# A helical minibinder against a Nocardia WXG100 protein

The starting design was an 88-residue minibinder that laid its third and fourth helices against a largely helical target, a WXG100 family type VII secretion protein from Nocardia.

Target sequence: MGDELSISPEKVRAAATRLVSLQATLTAAARDIDTKNTSLYDGWTGSAAESMKQIWQRDFGEMKTFIDELTGLAENLTTVADQVEATDTANSNAITQIQAPGNERDA

Starting binder: MLEKIFDELLKDSKFDDEDDKDFDPEKFKSVDDLMKHLKKLWNKMIKDKEDIPPDDFEKQEKKFLKNVKAYGVFRDIYKEALKEIKKI

Folding the sequences together gives this model.
């Protein structure tokens, strides 16, 4: 009954996990493209081959940027989930504190 | 193989006149644009008689086909990633 708009740490962690999985798969796919692109032009001479190499370098950078942003988003979601869980734990401990007066970890 | 992939790409009639997408503000439209650029440049390589491939064209065409398929795999995963981002 306390949640507004269903922000749950479990759902947030699931989203982060899916983004990490997608990030890993995109990284592998981008590396595969890079390998195949390099193999395609190895030993190929001419101005068209040079143009394709330059365009690939730019577009590979854009792919890497998106992949890095996925990583950052997944990390941010994990942080949010951790923060929500810490808040929920603090609330639960406050309630339990009323019921368990002998809990003393003063060491 | 390559002809089939090019046939599907060439069915898009918008393919000939647009090559300056640098002002496009969304970075991930570039995945589709990358495939269009790759096709344009491959066509130029085939027509440019000064380019010399390291092997016969059939073997280089097979390498190009594998490269196009790898872009397609990336594109499909990229679209899935966009869907997951929208769910958040």
């Amino acid at each position: 009954m306390g949640d507004e708009l269903s922000i749950s740490p479990e759902k947030v962690r699931a989203a982060a996990t899916r983004l990490v999985s997608l990030q890993a798969t995109l990284t592998a796919a981008a590396r595969d493209i890079d390998t195949k692109n390099t193999s395609l032009y190895d030993g190929w001479t001419g101005s068209a081959a040079e143009s394709m190499k330059q365009i690939w370098q730019r577009d590979f950078g854009e792919m890497k940027t998106f992949i890095d942003e996925l990583t950052g988003l997944a990390e941010n979601l994990t942080t949010v989930a951790d923060q929500v869980e810490a808040t929920d734990t603090a609330n639960s401990n406050a309630i339990t504190q009323i019921q368990a007066p002998g809990n003393e970890r003063d060491a | 193989m390559l002809e089939k992939i090019f046939d599907e790409l060439l069915k898009d009639s918008k393919f000939d006149d647009e090559d300056d997408k640098d002002f496009d503000p969304e970075k991930f439209k570039s995945v589709d644009d990358l495939m269009k650029h790759l096709k344009k440049l491959w066509n130029k390589m085939i027509k440019d008689k000064e380019d010399i491939p390291p092997d016969d064209f059939e073997k280089q065409e097979k390498k190009f086909l594998k490269n196009v398929k790898a872009y397609g795999v990336f594109r499909d995963i990229y679209k899935e990633a966009l869907k997951e981002i929208k769910k958040i």

The binder's fourth helix ran along a hydrophobic stretch of the target, with Phe74 against target Leu26, Ala29, Ala30, Ile33 and Met63. Toward its end, binder Tyr78, Ala81, Leu82 and Ile85 gathered around target Phe66. The third helix passed target Glu62, Asp59 and Met52 on its way to a loop bearing target Trp44.

All structures and binding outcomes here came from computational prediction, and none was measured. In each round, a script made changes to the best design so far, called the parent.

## The Trp44 loop and the helices beside it

Round 1 put leucine in place of Met45, lysine in place of Asp51, glycine in place of Ala70 and glutamate in place of Tyr71. The variant was predicted to be a far weaker binder than the parent. It had no reliable pose, so only the old contacts offered clues. Met45 and Asp51 had touched target Trp44, with Asp51 also hydrogen bonding to the nearby backbone. Ala70 and Tyr71 had covered target Ile33, a poor setting for a flexible glycine and a new charge.

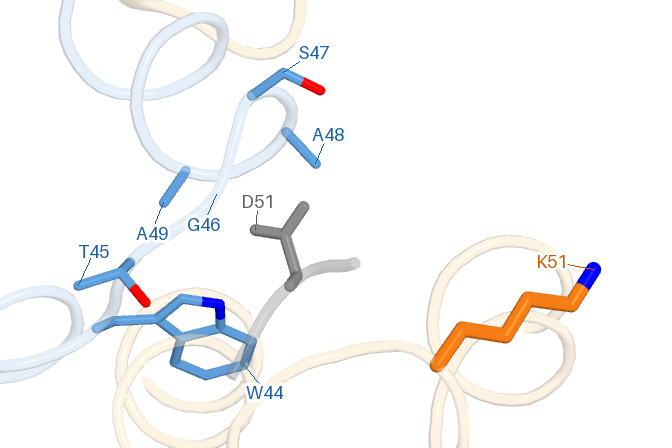
Lysine in place of Asp51, overlaid on the parent's pose beside target Trp44 to Ala49, with the old side chain gray, the new one orange and target residues blue. Here and below, any dashes link polar atoms that lie close in one sampled model; the text counts only contacts that most of the models share.

Round 2 tried tyrosine in place of Phe64 and phenylalanine in place of Tyr78. Predicted binding was greatly weakened, and the binder's placement became uncertain. The original rings had rested on target Leu40 and Phe66, respectively. One gained a hydroxyl and the other lost one, and their contacts did not explain so large an effect.

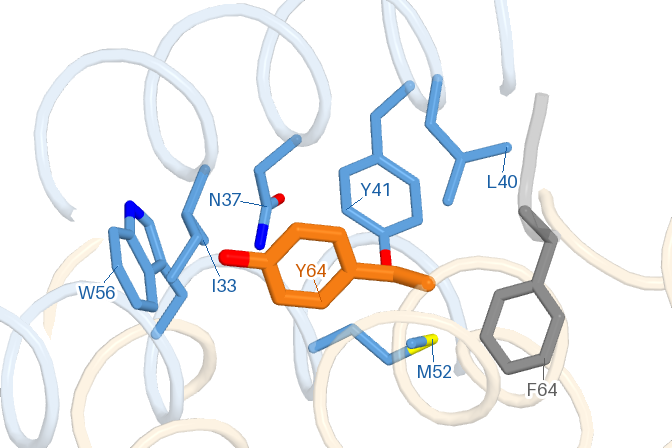
Tyrosine in place of Phe64, overlaid on the parent's pose near target Asn37, Leu40 and Trp56.

Round 3 introduced asparagine in place of Leu34, tryptophan in place of Met45, tyrosine in place of Asp51 and serine in place of Ile77. Computed affinity was plainly compromised. Asn34 hydrogen bonded to target Asp59 but lost leucine's contact with Trp56. Both new rings met target Trp44, and Trp45 also reached Leu40, but the backbone hydrogen bonds of Asp51 disappeared. Ser77 kept target Leu26 and gave up Thr25, while binder Val73 picked up target Ala29. The added contacts apparently did not repay the losses.

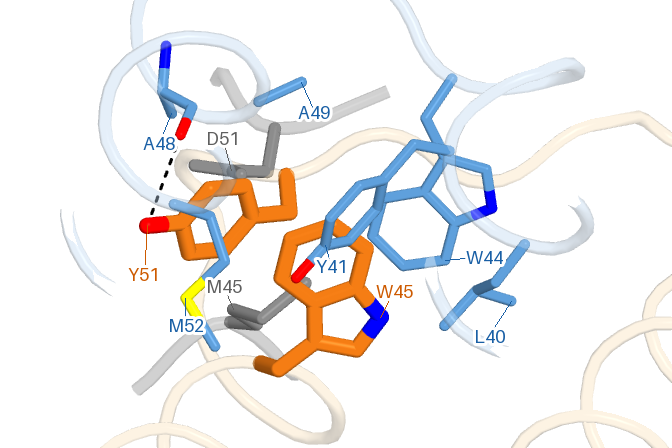
Tyrosine in place of Asp51 and tryptophan in place of Met45 near target Leu40 and Trp44, with the parent overlaid on the new pose.

Round 4 placed tryptophan at Asp22, methionine at Ala70, tryptophan at Ile77 and aspartate at Glu84. The likely result, by prediction, was a large loss in affinity, and no dependable pose emerged. Asp22 had made no lasting target contact. The larger residues at 70 and 77 may have crowded target Ile33 and Leu26, while the shorter acid may have strained the salt bridge from Glu84 to target Arg18.

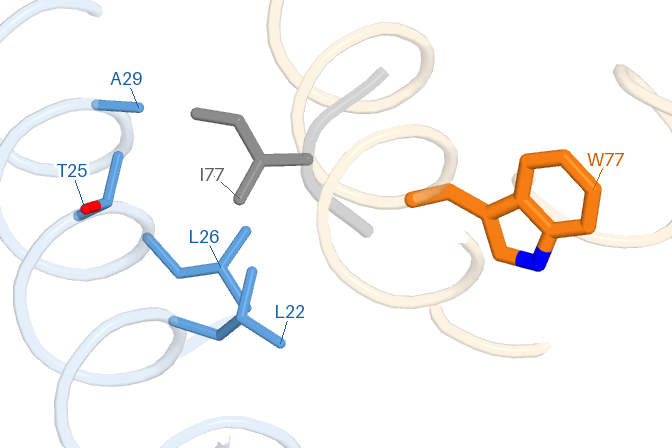
Tryptophan in place of Ile77, overlaid on the parent's pose beside target Leu22, Thr25, Leu26 and Ala29.

Round 5 used threonine in place of Ser30 and leucine in place of Pro53. The modelled variant performed far worse than the parent and found no convincing position. Ser30 had hydrogen bonded to target Glu62, and Pro53 had leaned on target Trp44. Threonine retains a hydroxyl, but its branch may have fitted poorly, or losing proline may have loosened the binder's loop.

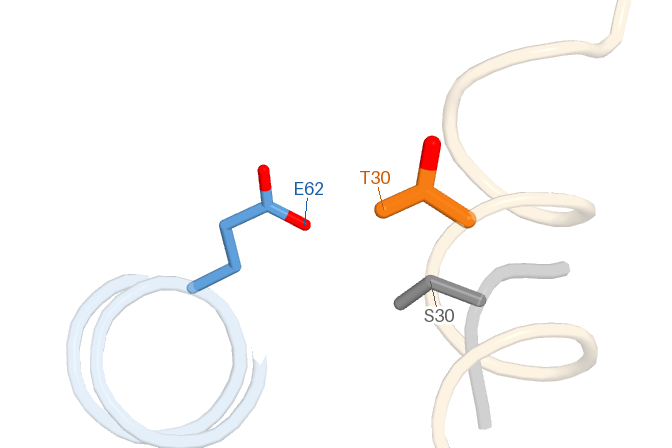
Threonine in place of Ser30, with target Glu62.

Round 6 put proline in place of Asp51 and histidine in place of Glu80. The calculation suggested much poorer binding and left the pose unresolved. Asp51 had bonded to the backbone of target Ser47, Ala48 and Ala49, and Glu80 had lain against target Leu22. Proline could have distorted the end of the third helix, though its effect was not separated from that of histidine.

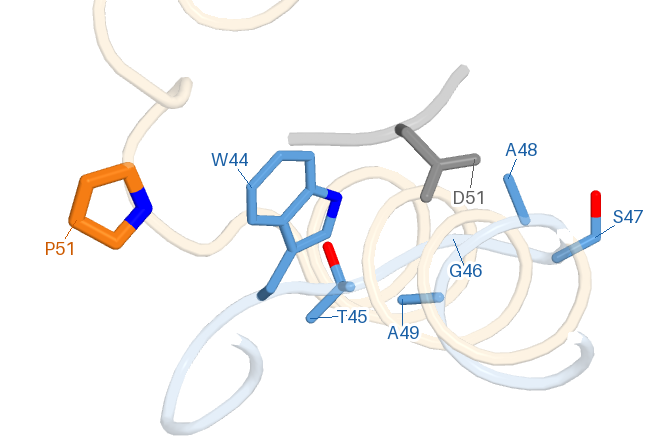
Proline in place of Asp51, overlaid on the parent's pose beside target Trp44 to Ala49.

## The fourth helix and its neighbors

Round 7 tried tyrosine in place of Asp22 and leucine in place of Phe74. This variant was expected to bind much more weakly than the parent, and it could not be placed reliably. Asp22 had no regular partner on the target, so Phe74 was the likelier cause. Leucine is also hydrophobic, but may have been too small to span target Leu26, Ile33 and Met63.

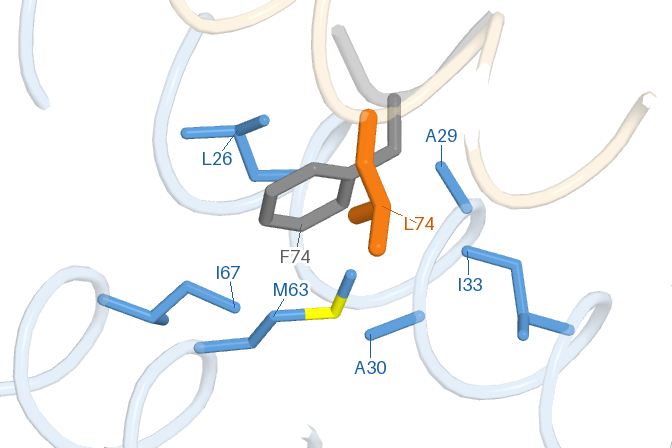
Leucine in place of Phe74, overlaid on the parent's pose among target Leu26, Ala29, Ala30, Ile33 and Met63.

Round 8 introduced arginine in place of Lys66 and leucine in place of Ile85. Modelled binding was sharply weakened, with no settled pose. Lys66 had lain against target Lys36, and Ile85 against target Phe66 and Leu70. Both changes preserved chemical character, so side-chain shape may have mattered, but the contacts gave no clear explanation.

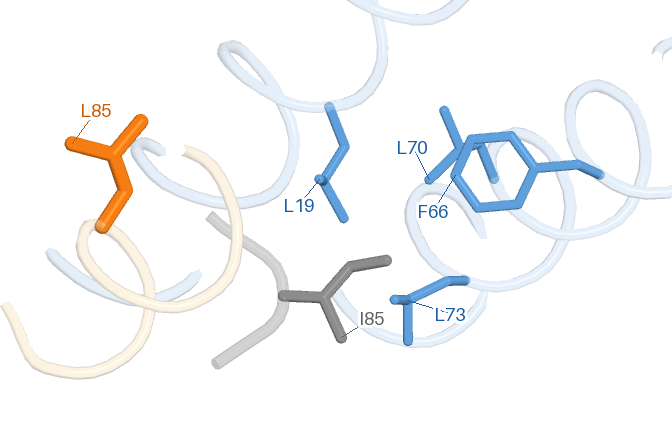
Leucine in place of Ile85, overlaid on the parent's pose near target Leu19, Phe66, Leu70 and Leu73.

Round 9 put leucine in place of Met45 and valine in place of Glu80. Predicted affinity was severely compromised, and the docking was doubtful. The old residues had touched target Trp44 and Leu22, respectively. Branched leucine may have followed the tryptophan ring less well than flexible methionine, and valine is less suited to a helix than glutamate.

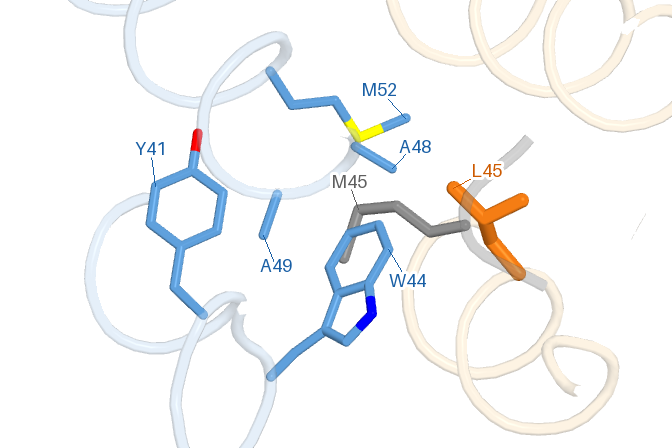
Leucine in place of Met45, near target Tyr41, Trp44 and Met52.

Round 10 placed arginine at Leu41, leucine at Met45, lysine at Asp51 and phenylalanine at Lys66. The prediction pointed to a probable steep loss in affinity, without a trustworthy pose. Arginine brought a charge to where Leu41 had met target Met52, and phenylalanine put a rigid ring beside target Lys36. Leu45 had now appeared in several poor variants, though never alone.

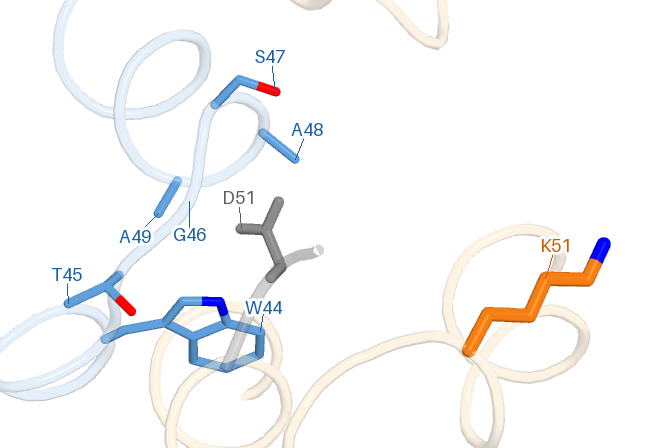
Lysine in place of Asp51, overlaid on the parent's pose along target Trp44 to Ala49.

## The face around Asp59 and Met63

Round 11 used glutamine in place of Leu34, phenylalanine in place of Leu41, leucine in place of Ala70 and leucine in place of Ile85. The variant was predicted to perform far worse than the parent, and its pose was indeterminate. Glutamine put a polar group where Leu34 had met target Trp56 and Asp59. The changes at 41 and 70 added bulk beside target Met52 and Ile33, possibly holding the helices apart, and Leu85 again altered the shape facing target Phe66.

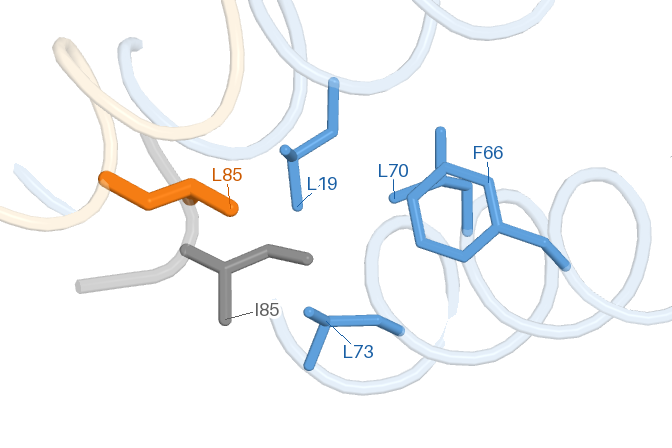
Leucine in place of Ile85, overlaid on the parent's pose beside target Phe66, Leu70 and Leu73.

Round 12 introduced methionine in place of Ser30, isoleucine in place of Leu34, lysine in place of Asp51 and lysine in place of Glu80. The calculation indicated plainly better binding, and this variant became the parent. Met30 traded the hydrogen bond to target Glu62 for packing against Glu62 and Met63. Ile34 kept target Asp59 and moved from Trp56 to Met63. Lys51 made no persistent contact, and Lys80 only grazed target Leu22.

The pose shifted as well. Binder His37 gained a hydrogen bond to target Asp59, binder Leu41 reached target Leu40, and binder Lys44 reached target Trp44. Binder Phe28, Leu38 and Ile88 lost contact with target Phe66, Met52 and Leu19, respectively. Hydrophobic cover over target Met63 was a plausible source of the gain, although no change was isolated. The backbone bonds of Asp51 were evidently dispensable in this arrangement.

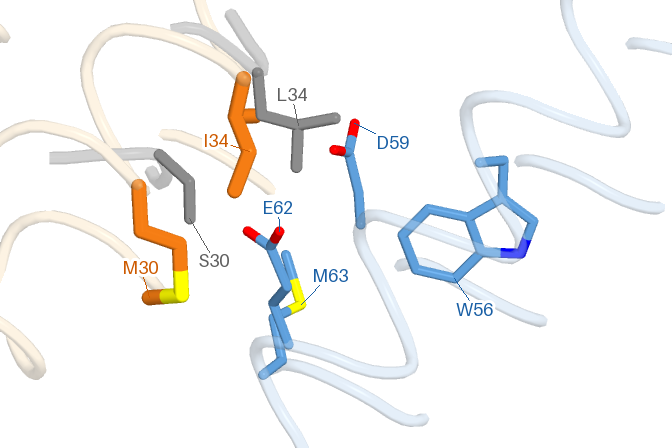
Isoleucine in place of Leu34 and methionine in place of Ser30, with target Trp56, Asp59, Glu62 and Met63.

## Along both binding helices

Round 13 put isoleucine in place of each of Lys44, Gln60 and Asp76, and methionine in place of Ile85. Set against the new parent, the variant was a far weaker binder by prediction and lacked a credible pose. Gln60 and Asp76 had made little or no target contact. Isoleucine may have lacked the reach of Lys44 across target Trp44, Ala48 and Met52, and methionine may not have matched the fit of Ile85 among target Phe66, Leu70 and Leu73.

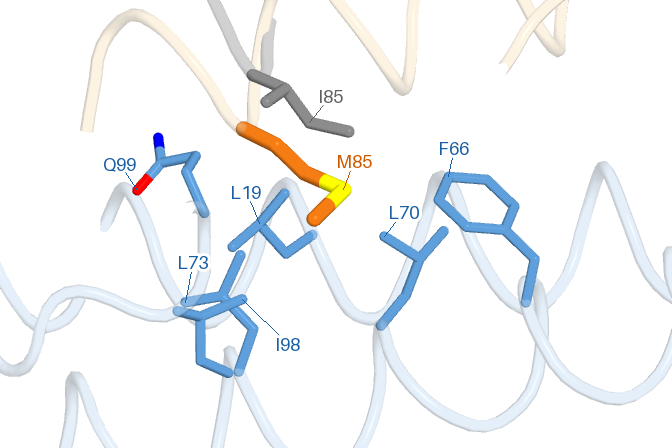
Methionine in place of Ile85, near target Leu19, Phe66, Leu70 and Leu73.

Round 14 tried arginine in place of Lys40, lysine in place of Asp48, leucine in place of Ala70 and tryptophan in place of Phe74. Computed binding was greatly weakened, leaving the placement in doubt. Lys40 had rested on target Met52, and Asp48 had only brushed target Trp44. Ala70 and Phe74 both met target Ile33, so enlarging them together may have overfilled that site.

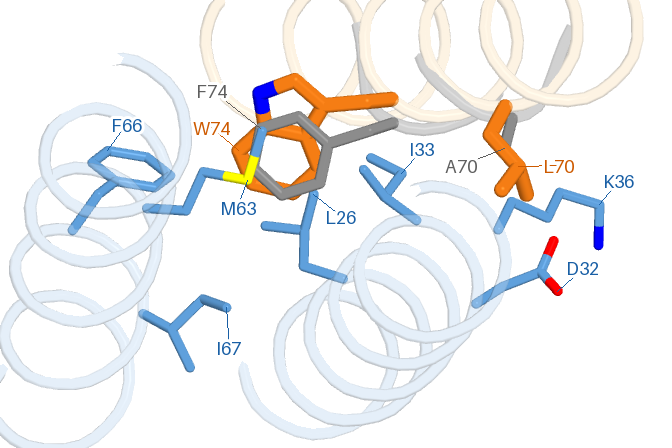
Tryptophan in place of Phe74 and leucine in place of Ala70, overlaid on the parent's pose near target Leu26, Ile33 and Met63.

Round 15 placed glutamate at Ile34, asparagine at Asp48, leucine at Lys66 and phenylalanine at Tyr71. Expected affinity was heavily compromised, and no clear pose formed. Glu34 would have faced target Asp59 and Met63, inviting charge repulsion and removing hydrophobic cover. The other changes altered a marginal contact with target Trp44, the contact with target Lys36, and the ring lying on target Ile33 and Met63.

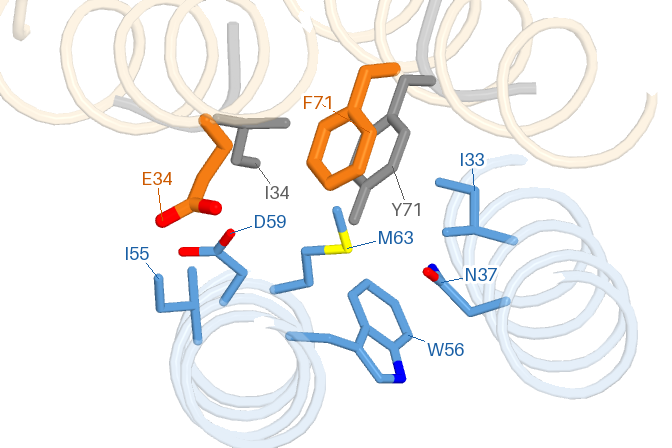
Glutamate in place of Ile34 and phenylalanine in place of Tyr71, overlaid on the parent's pose near target Ile33, Asp59 and Met63.

Round 16 used asparagine in place of His37 and isoleucine in place of Asn67. The prediction was a probable clear gain in affinity, and both changes were kept. Binder Asn37 preserved histidine's hydrogen bond to target Asp59 and its contact with Ile55. Ile67 gave up a hydrogen bond to target Asn37 but packed against target Lys36, Asn37 and Leu40, while binder Phe64 lost touch with Leu40. The broader nonpolar contact may have outweighed the lost bond, though either change could have contributed.

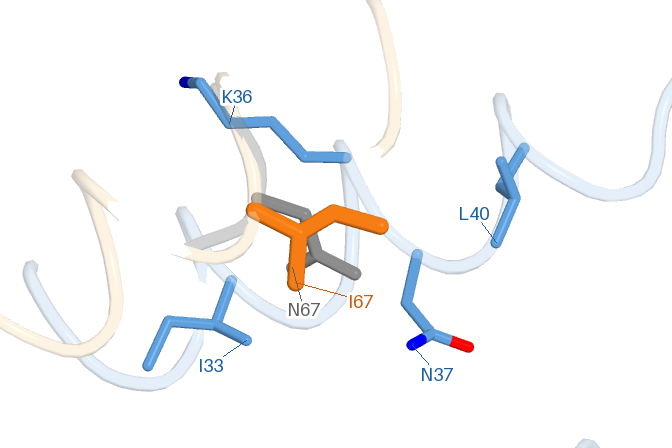
Isoleucine in place of Asn67, with target Ile33, Lys36, Asn37 and Leu40.

## What the target asks of a binder

The round 16 design was the best overall, with a confidently modelled interface and far better predicted binding than the start. It carried Met30, Ile34, Lys51 and Lys80 from round 12, together with Asn37 and Ile67.

Final binder: MLEKIFDELLKDSKFDDEDDKDFDPEKFKMVDDIMKNLKKLWNKMIKDKEKIPPDDFEKQEKKFLKIVKAYGVFRDIYKKALKEIKKI

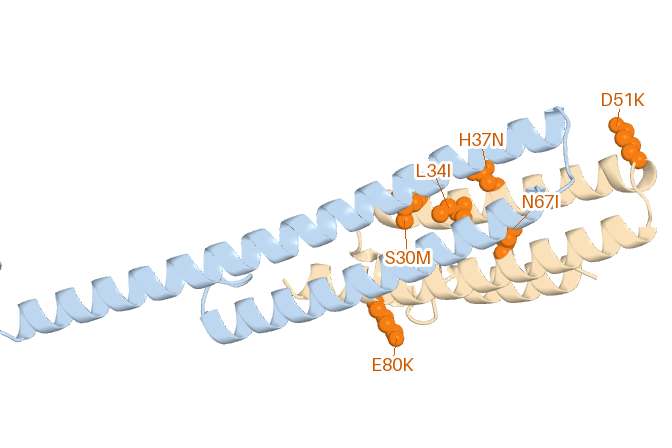
The final complex, with the target pale blue, the binder pale orange and side chains that differ from the start as orange spheres.

Because changes always came in groups, preferences at single positions remain inferences. On the third helix, the predictions favored hydrophobic residues at 30 and 34 over target Met63, and a hydrogen bond donor at 37 for target Asp59. Binder Leu41 and Met45 supplied nonpolar cover for target Trp44, while the long chains of binder Lys40 and Lys44 lay on target Met52.

On the fourth helix, they favored isoleucine at 67 against target Leu40, a small alanine at 70 against target Ile33, and phenylalanine at 74 between target Leu26 and Met63. Binder Ile77, Tyr78, Ala81, Leu82, Ile85 and Ile88 continued the hydrophobic strip past target Phe66, with Glu84 pairing with target Arg18 at its edge.

The predictions argued against polar or acidic residues at binder position 34, glycine or bulk at 70, and resizing the side chain at 74. Even mild replacements of Met45 or Ile85 appeared only in variants predicted to bind less well. Overall, they favored closely fitted nonpolar side chains over sheer size or additional hydrogen bonds.